# Designing a minibinder against aminoglycoside-2''-adenylyltransferase

## The target surface and the starting design

The surface covered by this binder is a patchwork of loops, helix ends and strand edges, and it is rich in charge. Basic side chains dominate its middle, a few acidic ones sit toward its rim, and histidines, a phenylalanine and prolines lie between them. It belongs to aminoglycoside-2''-adenylyltransferase from Actinomycetota, an enzyme of a family that inactivates aminoglycoside antibiotics by attaching an adenylyl group to them. The sequence used here may be one domain of the full protein.

The target sequence is: MAGQPISDREISQRWRTWTPAQVAERLDGVAAPWCVTAGWALHLFTDAAARDHDDIEIAVPAQRFDDVMDALPGFEWDVVGDGRIWPFPVEHANHFQTWLREPTTGIYRLDVFREPSADNQWVCRRDGRIRLPYNELIRHTDDGIPYVIPEVALLFKAKHSRQKDQLDFDNVVPALGESRRDRLAGWLSLVHPGHPWIDRLATGSH

The binder is a small helical protein of 78 residues, and its starting sequence is: KKFNKYFLDEEDLEFLKEYFEENPEDFPEFAGEDVSEYSLEEIYDIAYRRGRNYDDDPGPTAQAFKKAFEELEEKYEQ

The two are predicted to dock like this:
């Protein structure tokens, strides 16, 4: 089945994203190790004021995606990749991104990344040499919202860093402890050698 | 001037915008739209979002973005 192209401007019109708190309420009781990722994870780490304007992204082990779908009955799911969409489960083996859609309005609420895992460890989709036990990958806010550790969120932002990704880095780095700074620097040296962030992390600016 | 693959400047974005205009069959996210009407900020967001994924989530469109970035880099080697 050929995927339907989706333009950047159509995407912008169809998103009315949930907040991390709304997602955590809806996924209450899900045992799969899901977590908030991307920009929201960085906001949660710095305890910055929650903003309803950022699109919500979560990750879950691909083998546990059914647990997330079962917790959100009455919605539809689209596989997204390579500028196209398919109704889940079409093409799910080839693409890791999945959007939750309200069937009556066509509005997208949640972006779910179905990620690789092995031996109960998270496996970085960017470089499979990077792996972590889920209890090391996931932090929780005081009210129990699970989110990915900031060095993972920043690693994914490093590949093609926009000005807003640089702002995220600049805001988060002062809050990183030495071990998180060292881990991120090591990962960047492995995955993105020569990246300008490596020197920033190595100077010891706290 | 050296190519910085991690941070594209305005001249780089103008190159990519022209590339997308000249190759509309390779970029379905512009189907039915006039790329000349896109701002460089919009081109920046699209190029980074899609280009960021060409190694992680490969496909014909991801390969087209990878080729566009390779041609941009070749411009600096001349």
């Amino acid at each position: 089945m050929a995927g339907q192209p989706i333009s950047d401007r159509e995407i912008s019109q169809r998103w009315r994203t949930w907040t991390p708190a709304q997602v955590a309420e809806r996924l209450d009781g899900v045992a799969a190790p899901w977590c908030v990722t991307a920009g929201w994870a960085l906001h949660l780490f710095t305890d910055a004021a929650a903003r309803d304007h950022d699109d919500i992204e979560i990750a879950v082990p691909a083998q546990r995606f059914d647990d997330v779908m079962d917790a959100l009955p009455g919605f539809e799911w689209d596989v997204v990749g390579d500028g196209r969409i398919w109704p889940f489960p079409v093409e799910h083996a080839n693409h890791f991104q999945t959007w939750l859609r309200e069937p009556t309005t066509g509005i997208y609420r949640l972006d779910v990344f179905r990620e690789p895992s092995a031996d109960n460890q998270w496996v970085c989709r960017r470089d499979g040499r990077i792996r972590l036990p889920y209890n090391e990958l996931i932090r929780h806010t005081d009210d129990g919202i699970p989110y990915v550790i900031p060095e993972v969120a920043l690693l994914f932002k490093a590949k093609h860093s926009r000005q807003k990704d640089q702002l995220d880095f600049d805001n988060v780095v002062p809050a990183l402890g030495e071990s998180r700074r060292d881990r991120l620097a090591g990962w960047l040296s492995l995955v993105h050698p020569g990246h300008p962030w490596i020197d920033r992390l190595a100077t010891g600016s706290h | 001037k050296k190519f910085n693959k991690y941070f594209l400047d305005e001249e780089d974005l103008e190159f990519l915008k022209e590339y997308f205009e000249e190759n509309p069959e390779d970029f379905p996210e512009f189907a039915g739209e006039d790329v000349s009407e896109y701002s460089l900020e919009e081109i920046y967001d699209i190029a980074y979002r899609r280009g960021r994924n060409y190694d992680d989530d490969p496909g014909p469109t991801a390969q087209a973005f990878k080729k566009a970035f390779e041609e941009l880099e070749e411009k600096y080697e001349q």

Structures and binding effects alike come from a computer model's predictions; they are plausible estimates, and nobody has measured them here.

In the starting model, three stretches of the binder meet the target. The N-terminal loop lays Tyr6 and Phe7 against the target's Lys159, Ser161, His192, His195 and Pro196. The second helix carries most of the charged contacts: binder Glu42 pairs with target Arg9, Asp45 with Arg162, Arg49 with Asp8, Arg52 with Asp165, Asp55 with Lys159, and Asp56 with Arg126. Finally, the start of the third helix holds the target's Asp82 through Thr61 and Ala62, while Phe69, further along, rests on His160.

Each step below changes the parent sequence, meaning the best design so far, and compares the variant with it.

## 1. Tyr38 to Leu with Arg49 to Gln

Basically, Tyr38 to Leu together with Arg49 to Gln pushes predicted binding sharply downward, so the parent sequence stays as it is. In the parent, Tyr38 sits in a loop and lies against the target's Arg9, while Arg49, on the second helix, forms a salt bridge with the target's Asp8. With both mutations the model finds no placement it trusts, so there are no new contacts to compare. Glutamine is neutral and cannot pair with Asp8 by charge, which may contribute, but the two mutations came together and the loss cannot be assigned to either.

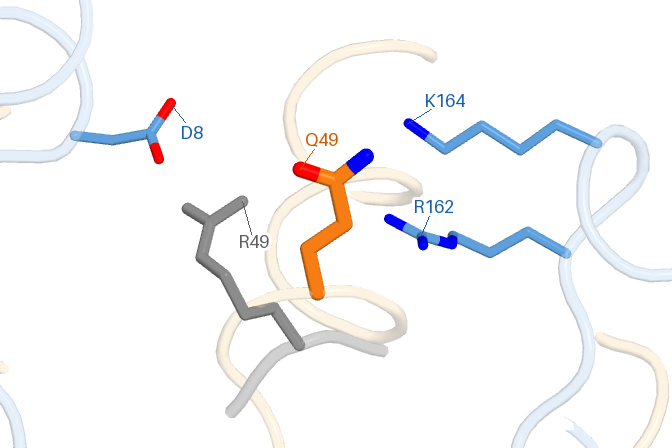
Close-up of Arg49 to Gln, laid onto the earlier design's pose, with the old side chain in gray, the new one in orange, and target residues Asp8, Arg162 and Lys164 in blue. Only one of the repeated predictions is pictured each time, with dashes for its possible hydrogen bonds; only those that persist from model to model count as bonds in the text.

## 2. Asp56 to Glu

In this model, Asp56 to Glu appears to leave the binder better at binding the target, and it is carried forward into the parent sequence. Position 56 is near the end of the second helix. As aspartate it rests on the target's Phe96 and forms a salt bridge with Arg126; as glutamate it gives up Phe96 but pairs with both Arg125 and Arg126. Glutamate keeps the negative charge on a longer side chain, which probably helps it serve two arginines. Elsewhere, binder Tyr6 gains a hydrogen bond to the backbone of Pro193, while Arg52 loses its salt bridge with Asp165 and its packing against Lys157.

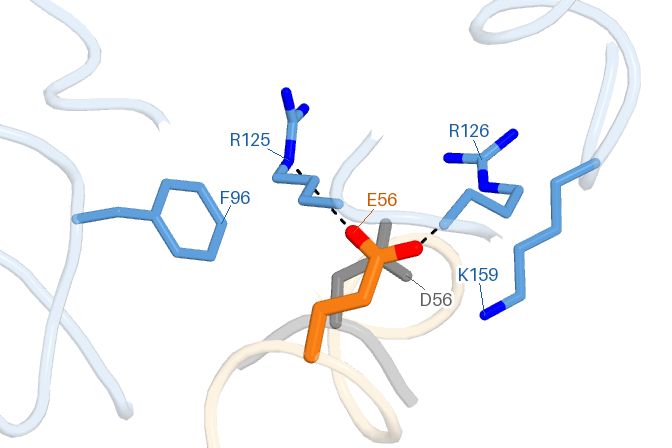
Close-up of Asp56 to Glu, with target residues Phe96, Arg125, Arg126 and Lys159.

## 3. Tyr48 to Gly

Binding by the Tyr48 to Gly variant is predicted to trail that of the parent sequence by a wide margin, and the mutation is dropped. Tyr48 lies in the second helix, where its ring covers the target's His160, Arg162 and Asp165. With glycine the model no longer gives a trustworthy arrangement of the two proteins. Glycine has no side chain to offer and also tends to loosen a helix; either property could contribute, and this variant alone cannot say which matters more.

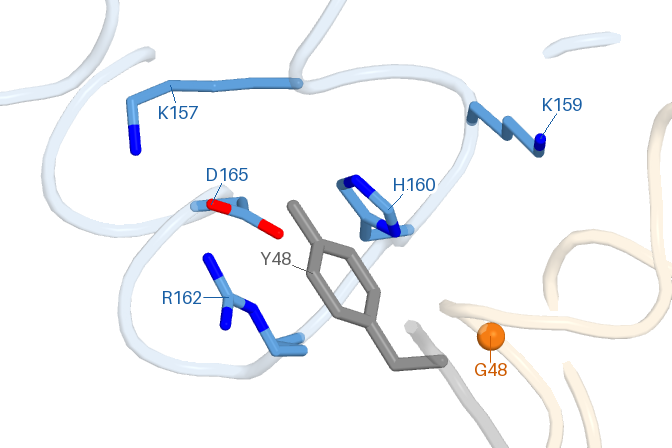
Close-up of Tyr48 to Gly, with target residues Lys157, Lys159, His160, Arg162 and Asp165.

## 4. Leu8 to Phe

Computed for Leu8 to Phe against the parent sequence, the outcome is strongly negative for binding, and leucine is retained. Leu8 sits in the N-terminal loop, next to Phe7, and has no lasting contact with the target in the parent model. The phenylalanine variant yields no dependable pose, so there is nothing to show what the larger ring would touch. The contacts do not explain this result.

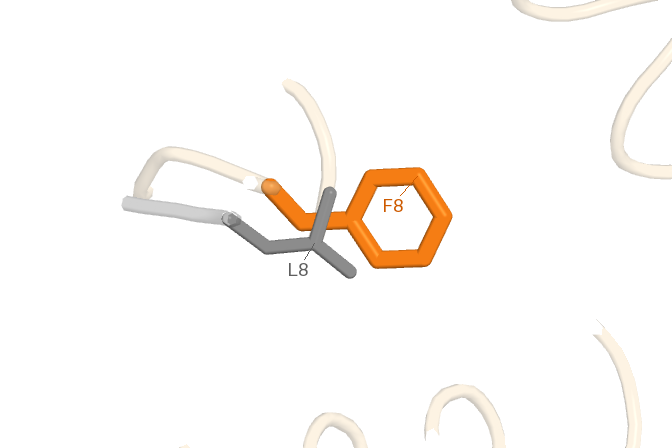
Close-up of Leu8 to Phe, where no target residue is close enough to be drawn.

## 5. Phe69 to Trp

Predicted binding affinity following Phe69 to Trp turns out essentially unchanged, and the parent sequence keeps its phenylalanine. This residue is on the third helix and lies against the target's His160. Tryptophan does the same job in the same place, and binder Glu56 picks up a salt bridge with the target's Lys159 as well. Both side chains are large and aromatic, so it makes sense that one can stand in for the other beside a histidine.

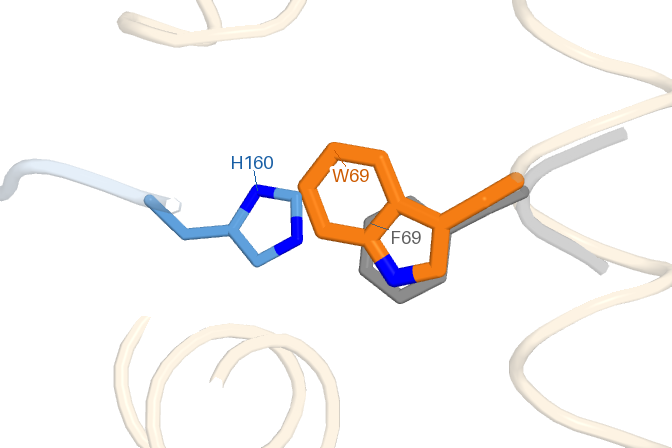
Close-up of Phe69 to Trp, with target residue His160.

## 6. Tyr6 to Phe

Basically, Tyr6 to Phe pushes predicted binding downward, and tyrosine stays. In the parent, Tyr6 packs against the target's Lys159, His192 and His195, its side chain hydrogen-bonds to the backbone of His192 and Pro193, and its own backbone pairs with that of Ser161. Phenylalanine keeps the backbone pairing and the packing on both histidines, but loses Lys159 and the side-chain hydrogen bonds. The two residues differ only by a hydroxyl group, so its absence is the likely reason for the weaker prediction.

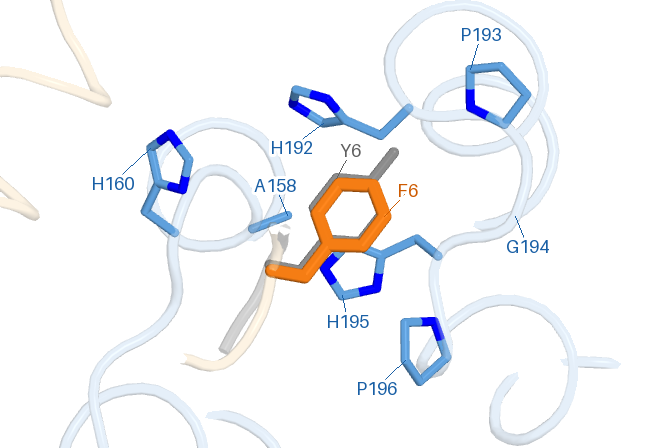
Close-up of Tyr6 to Phe, with target residues Ala158, His160, His192, Pro193, Gly194, His195 and Pro196.

## 7. Tyr44 to Glu

In this model, Tyr44 to Glu appears to leave the binder better at binding the target, and glutamate joins the parent sequence. Tyr44, on the second helix, packs against the target's Arg162 and hydrogen-bonds to the backbone of Ser161. Glutamate still packs on Arg162, but its hydrogen bond goes to the backbone of Gln163 instead. A negative charge beside an arginine is a plausible source of the gain, although the model does not report a formal salt bridge. The change has costs nearby: Phe7 lets go of His195 and Pro196, and Tyr48 of His160.

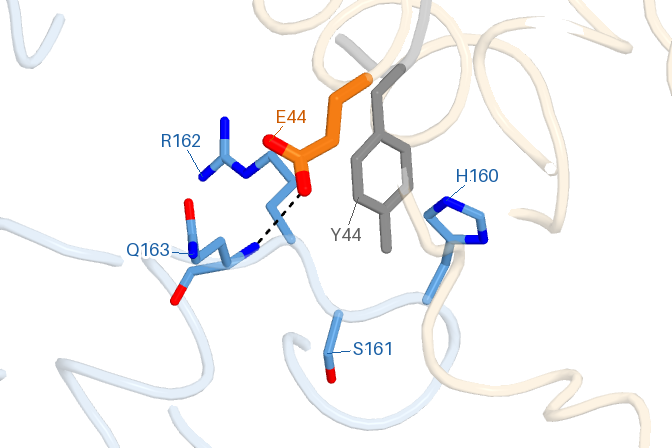
Close-up of Tyr44 to Glu, with target residues His160, Ser161, Arg162 and Gln163.

## 8. Ala62 to Arg

Binding by the Ala62 to Arg variant is predicted to trail that of the parent sequence, so alanine stays. Ala62 is near the start of the third helix, where its backbone hydrogen-bonds to the target's Asp82. That bond survives in the arginine variant, and the long new side chain adds no recorded contact of its own, not even a salt bridge with the nearby aspartate. The contacts therefore do not account for the loss, though a bulky side chain may simply fit poorly where a very small one sat.

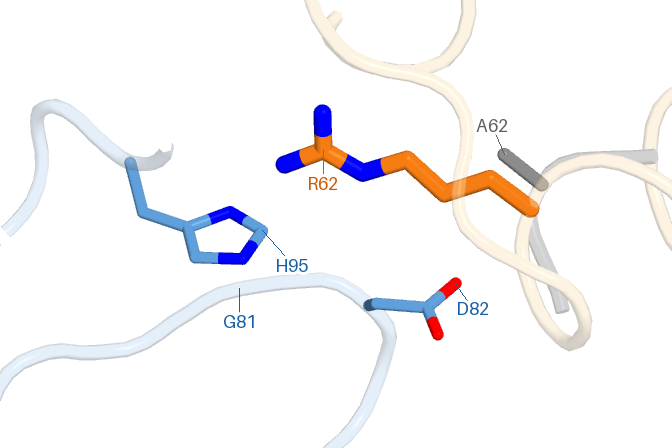
Close-up of Ala62 to Arg, with target residues Gly81, Asp82 and His95.

## 9. Leu8 to Phe, on the updated parent

Computed for Leu8 to Phe against the current parent sequence, the outcome is positive for binding, and phenylalanine is carried forward. This is the mutation from step 4, now made in a binder that has Glu44 in place of Tyr44. Leu8 only grazes the target's Ser161, whereas Phe8 packs against His160. An aromatic ring is a reasonable partner for a histidine, which may explain the gain. Why the same mutation fails in the earlier background is not clear from the contacts; the lesson is that a substitution's value can depend on the sequence around it.

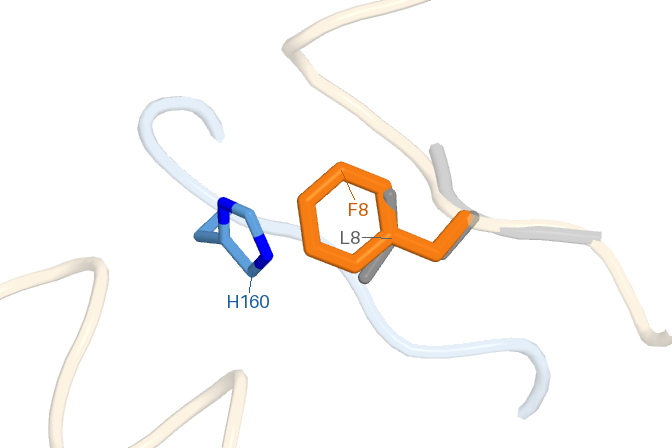
Close-up of Leu8 to Phe in the updated parent, with target residue His160.

## 10. Glu44 to Lys with Ala47 to Ile

Predicted binding affinity following Glu44 to Lys and Ala47 to Ile turns out much lower, and neither mutation is kept. Both positions are on the second helix. Lys44 still packs on the target's Arg162 but loses the hydrogen bond to the backbone of Gln163, while residue 47 remains at the margin of His160 whether it is alanine or isoleucine. Around them, Phe7 loses Arg162 and Gln163, and Arg52 loses its salt bridge with the target's Glu57. New contacts, including a salt bridge from binder Glu33 to target Arg9, do not make up for this. Placing a positive lysine against an arginine is unfavorable and may be part of the problem, but the pair of mutations hides each one's share.

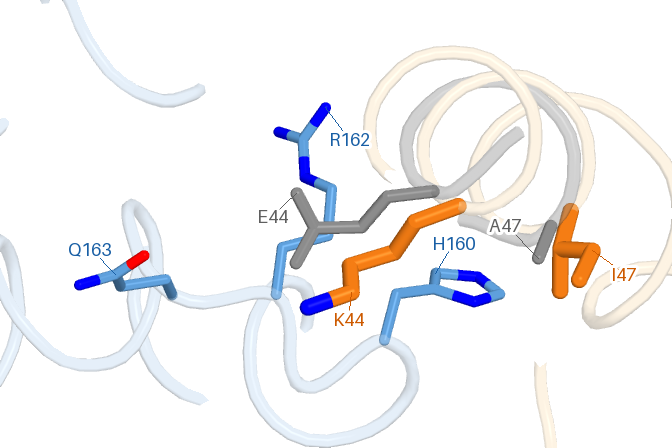
Close-up of Glu44 to Lys and Ala47 to Ile, with target residues His160, Arg162 and Gln163.

## 11. Ala47 to Ser with Phe69 to Ser

Basically, Ala47 to Ser together with Phe69 to Ser pushes predicted binding far downward, and the parent sequence is unchanged. Ser47 stays at the fringe of the target's His160, much as alanine does. Ser69, by contrast, loses the packing that Phe69 makes on that same histidine. Phe7 also shifts from Arg162 and Gln163 to Trp197, and Arg52 gives up Glu57 and ends up close to Lys157, a residue of like charge. The small, polar serine cannot replace an aromatic ring at position 69, which probably matters, though the double change leaves the division of blame open.

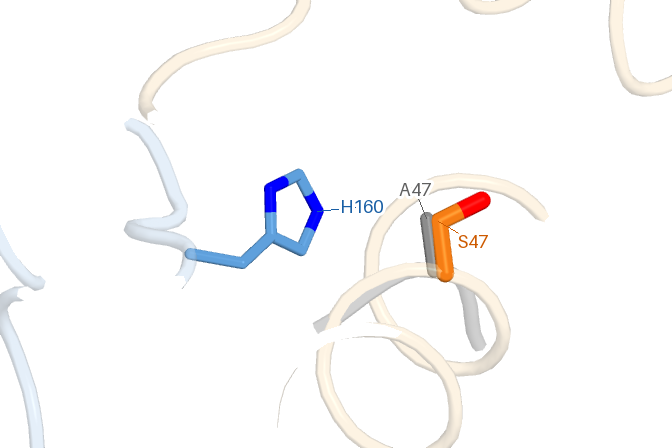
Close-up of Ala47 to Ser, with target residue His160.

## 12. Glu29 to Arg

In this model, Glu29 to Arg appears to leave the binder worse at binding the target, and glutamate remains. Glu29 lies in the loop before the second helix, with only passing contact with the target's Pro5, Ile6, Ser7 and Gly83. Arginine looks busier: it forms a salt bridge with Asp8 and packs on Gly83, and binder Glu33 now leans on Arg9. On contacts alone this should be an improvement, so they do not explain the result. A new salt bridge is no guarantee of a better predicted binder.

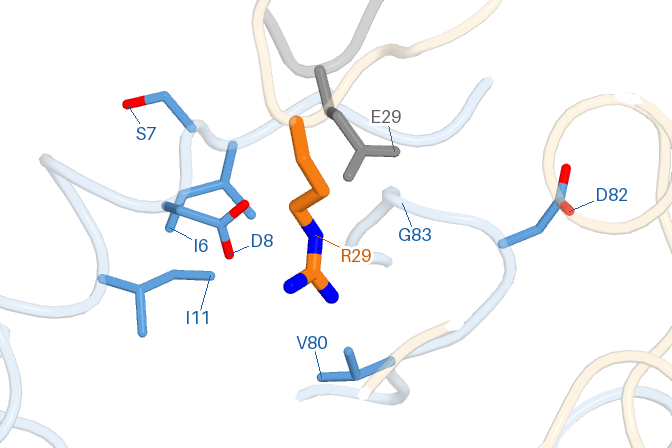
Close-up of Glu29 to Arg, with target residues Ile6, Ser7, Asp8, Ile11, Val80, Asp82 and Gly83.

## 13. Glu33 to Lys with Glu44 to Gln

Binding by the Glu33 to Lys and Glu44 to Gln variant is predicted to trail that of the parent sequence by a large margin, so both glutamates stay. Glu33, in the loop leading to the second helix, packs on the target's Ser7 and hydrogen-bonds to it. Glu44 packs on Arg162 and bonds to the backbone of Gln163. With both replaced, the model cannot settle on a reliable pose. Two negative charges are lost beside a target surface rich in arginine and lysine, which may weaken the attraction, but neither mutation can be singled out.

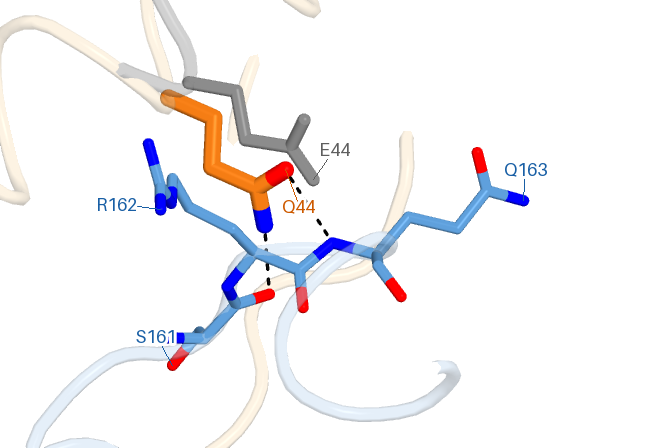
Close-up of Glu44 to Gln, with target residues Ser161, Arg162 and Gln163.

## 14. Asp57 to Thr

Computed for Asp57 to Thr against the parent sequence, the outcome is negative for binding, and aspartate is retained. Binder Asp57 sits in the loop just after the second helix, where it hydrogen-bonds to the target's His95 and packs on His95 and Phe96. Threonine keeps only the packing on His95. Other contacts slip too: Tyr6 loses the backbone of Pro193, Thr61 loses a hydrogen bond to Asp82, and Arg52 leaves the target's Glu57 and comes close to Arg126. Losing the charged, hydrogen-bonding aspartate beside His95 is the simplest explanation.

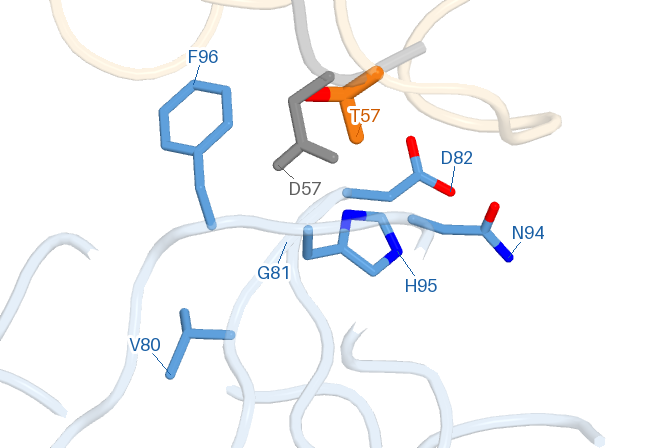
Close-up of Asp57 to Thr, with target residues Val80, Gly81, Asp82, Asn94, His95 and Phe96.

## 15. Ala47 to Gly

Predicted binding affinity following Ala47 to Gly turns out lower, and alanine stays. Ala47 is on the second helix and comes only marginally near the target's His160; glycine loses even that. Thr61 also drops a hydrogen bond to Asp82, and Arg52 again sits close to the like-charged Arg126. So little contact is lost at position 47 itself that the cause may lie within the binder, since glycine makes a helix less rigid than alanine does.

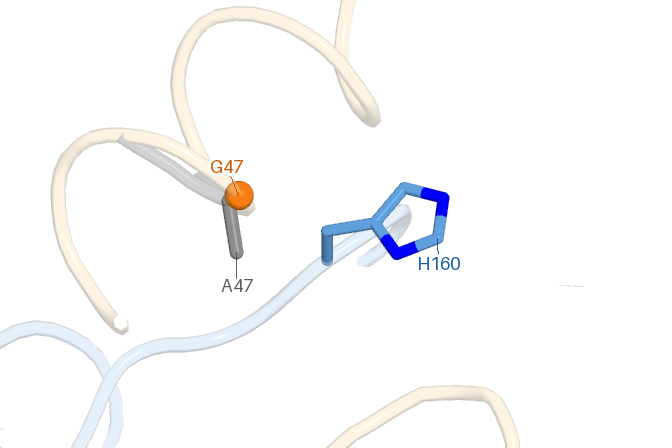
Close-up of Ala47 to Gly, with target residue His160.

## 16. Asp45 to Lys

Basically, Asp45 to Lys pushes predicted binding strongly downward, and aspartate is kept. On the second helix, Asp45 forms a salt bridge with the target's Arg162. Lysine reverses the charge; it still packs on Arg162 and finds a hydrogen bond to Ser12, but the salt bridge is gone. Phe8 also loses His160, and Glu44 loses the backbone of Gln163, while Tyr48 gains contacts with Ser161. Setting a positive side chain against an arginine, where a negative one had paired with it, is the likely reason.

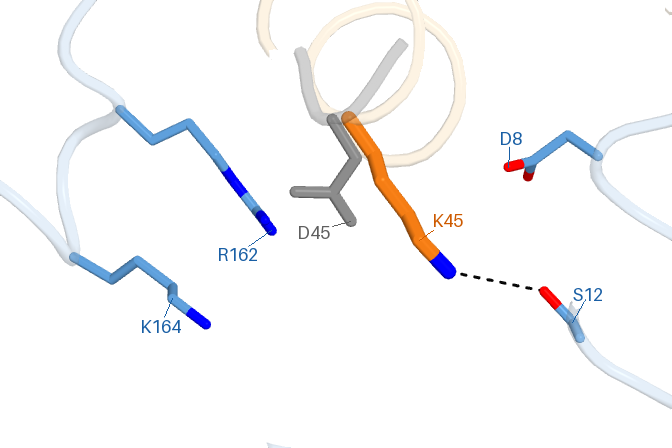
Close-up of Asp45 to Lys, with target residues Asp8, Ser12, Arg162 and Lys164.

## 17. Arg52 to Asn with Ala62 to Ser

In this model, Arg52 to Asn together with Ala62 to Ser appears to leave the binder better at binding the target, and both enter the parent sequence. Arg52, late in the second helix, forms a salt bridge with the target's Glu57, and its backbone hydrogen-bonds to Lys159. Asn52 gives these up; its side chain instead packs on His160 and bonds to that residue's backbone, while its own backbone bonds to Arg126. Ser62 keeps the backbone hydrogen bond to Asp82 that alanine had. Asp57 shifts from His95 and Phe96 to pack on Gly81, and Glu56 loses Arg126. Removing a positive charge from a neighborhood of lysines and arginines may help, but the contribution of each mutation is not separated.

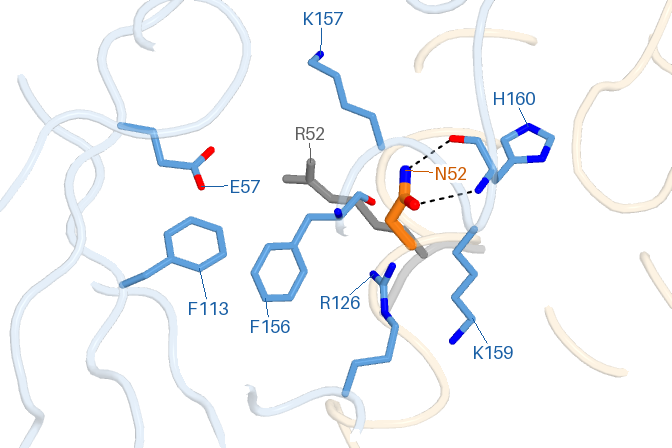
Close-up of Arg52 to Asn, with target residues Glu57, Phe113, Arg126, Phe156, Lys157, Lys159 and His160.

## 18. Tyr48 to Ala

Binding by the Tyr48 to Ala variant is predicted to resemble that of the parent sequence, which therefore keeps its tyrosine. Tyr48 hydrogen-bonds to the target's Lys157 and packs on His160, Arg162 and Asp165. Alanine keeps the packing on His160 and Arg162 but loses the other two contacts. Tyr6 gains a hydrogen bond to the backbone of His192, while Glu56 loses its salt bridge with Lys159. Alanine, small but compatible with a helix, is tolerated here where glycine, in an earlier parent, was not.

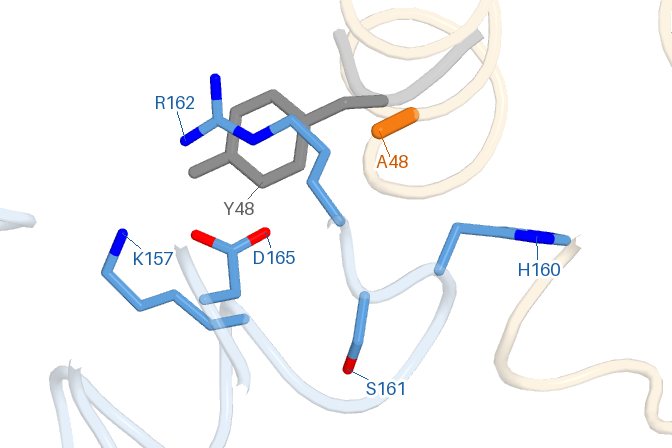
Close-up of Tyr48 to Ala, with target residues Lys157, His160, Ser161, Arg162 and Asp165.

## The final design

The best design is the parent sequence after step 17. It differs from the start by Leu8 to Phe, Tyr44 to Glu, Arg52 to Asn, Asp56 to Glu and Ala62 to Ser. It is predicted to bind far better than the starting design, with an interface the model places confidently, though whether it binds in reality is unknown.

The final sequence is: KKFNKYFFDEEDLEFLKEYFEENPEDFPEFAGEDVSEYSLEEIEDIAYRRGNNYDEDPGPTSQAFKKAFEELEEKYEQ

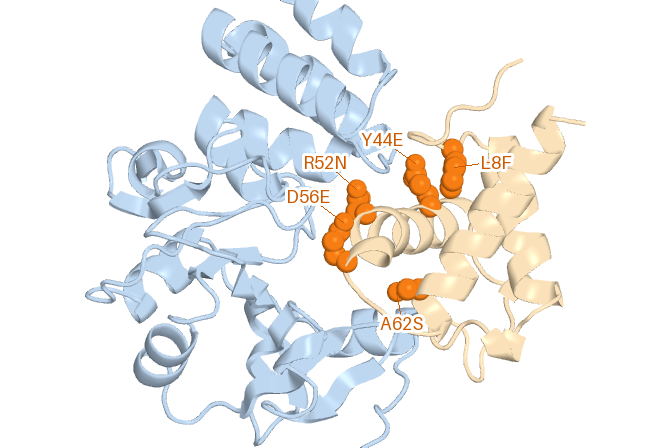
The whole final complex, with the target in pale blue, the binder in pale orange, and the side chains that differ from the start as orange spheres.

## What this target wants from a binder

The predictions favor a binder that sets acidic side chains against the target's basic center. On the second helix, Asp45 should stay negative opposite Arg162, since lysine there costs a great deal. Glutamate is the best choice seen at position 44; lysine and glutamine both coincide with large losses, though each was tested alongside another mutation. At position 56, glutamate is preferred to the shorter aspartate, near Arg125, Arg126 and Lys159. Asp57 is worth keeping for His95, where threonine does worse.

Around His160 and the C-terminal histidines, the predictions favor aromatic side chains. Tyr6 needs its hydroxyl as well as its ring. Position 69 accepts phenylalanine or tryptophan, and serine looks like a poor choice, though it was tried only in a pair. Phe8 helps once Glu44 is present, but not in the earlier background. Position 48 tolerates tyrosine or alanine, while glycine is best avoided there and at position 47, where alanine remains the safest residue.

Next to Asp82, position 62 favors a small residue: alanine and serine both appear in successful parents, whereas arginine does worse. Asparagine at position 52 looks promising, with the caveat that it arrived together with Ser62. Glu33, Tyr38 and Arg49 are sensible to keep, but the evidence comes only from paired mutations.

Above all, the predictions warn against placing new positive charge near Arg162, and against judging a mutation by its contacts alone: Arg29 gains a salt bridge and is still predicted to bind less well.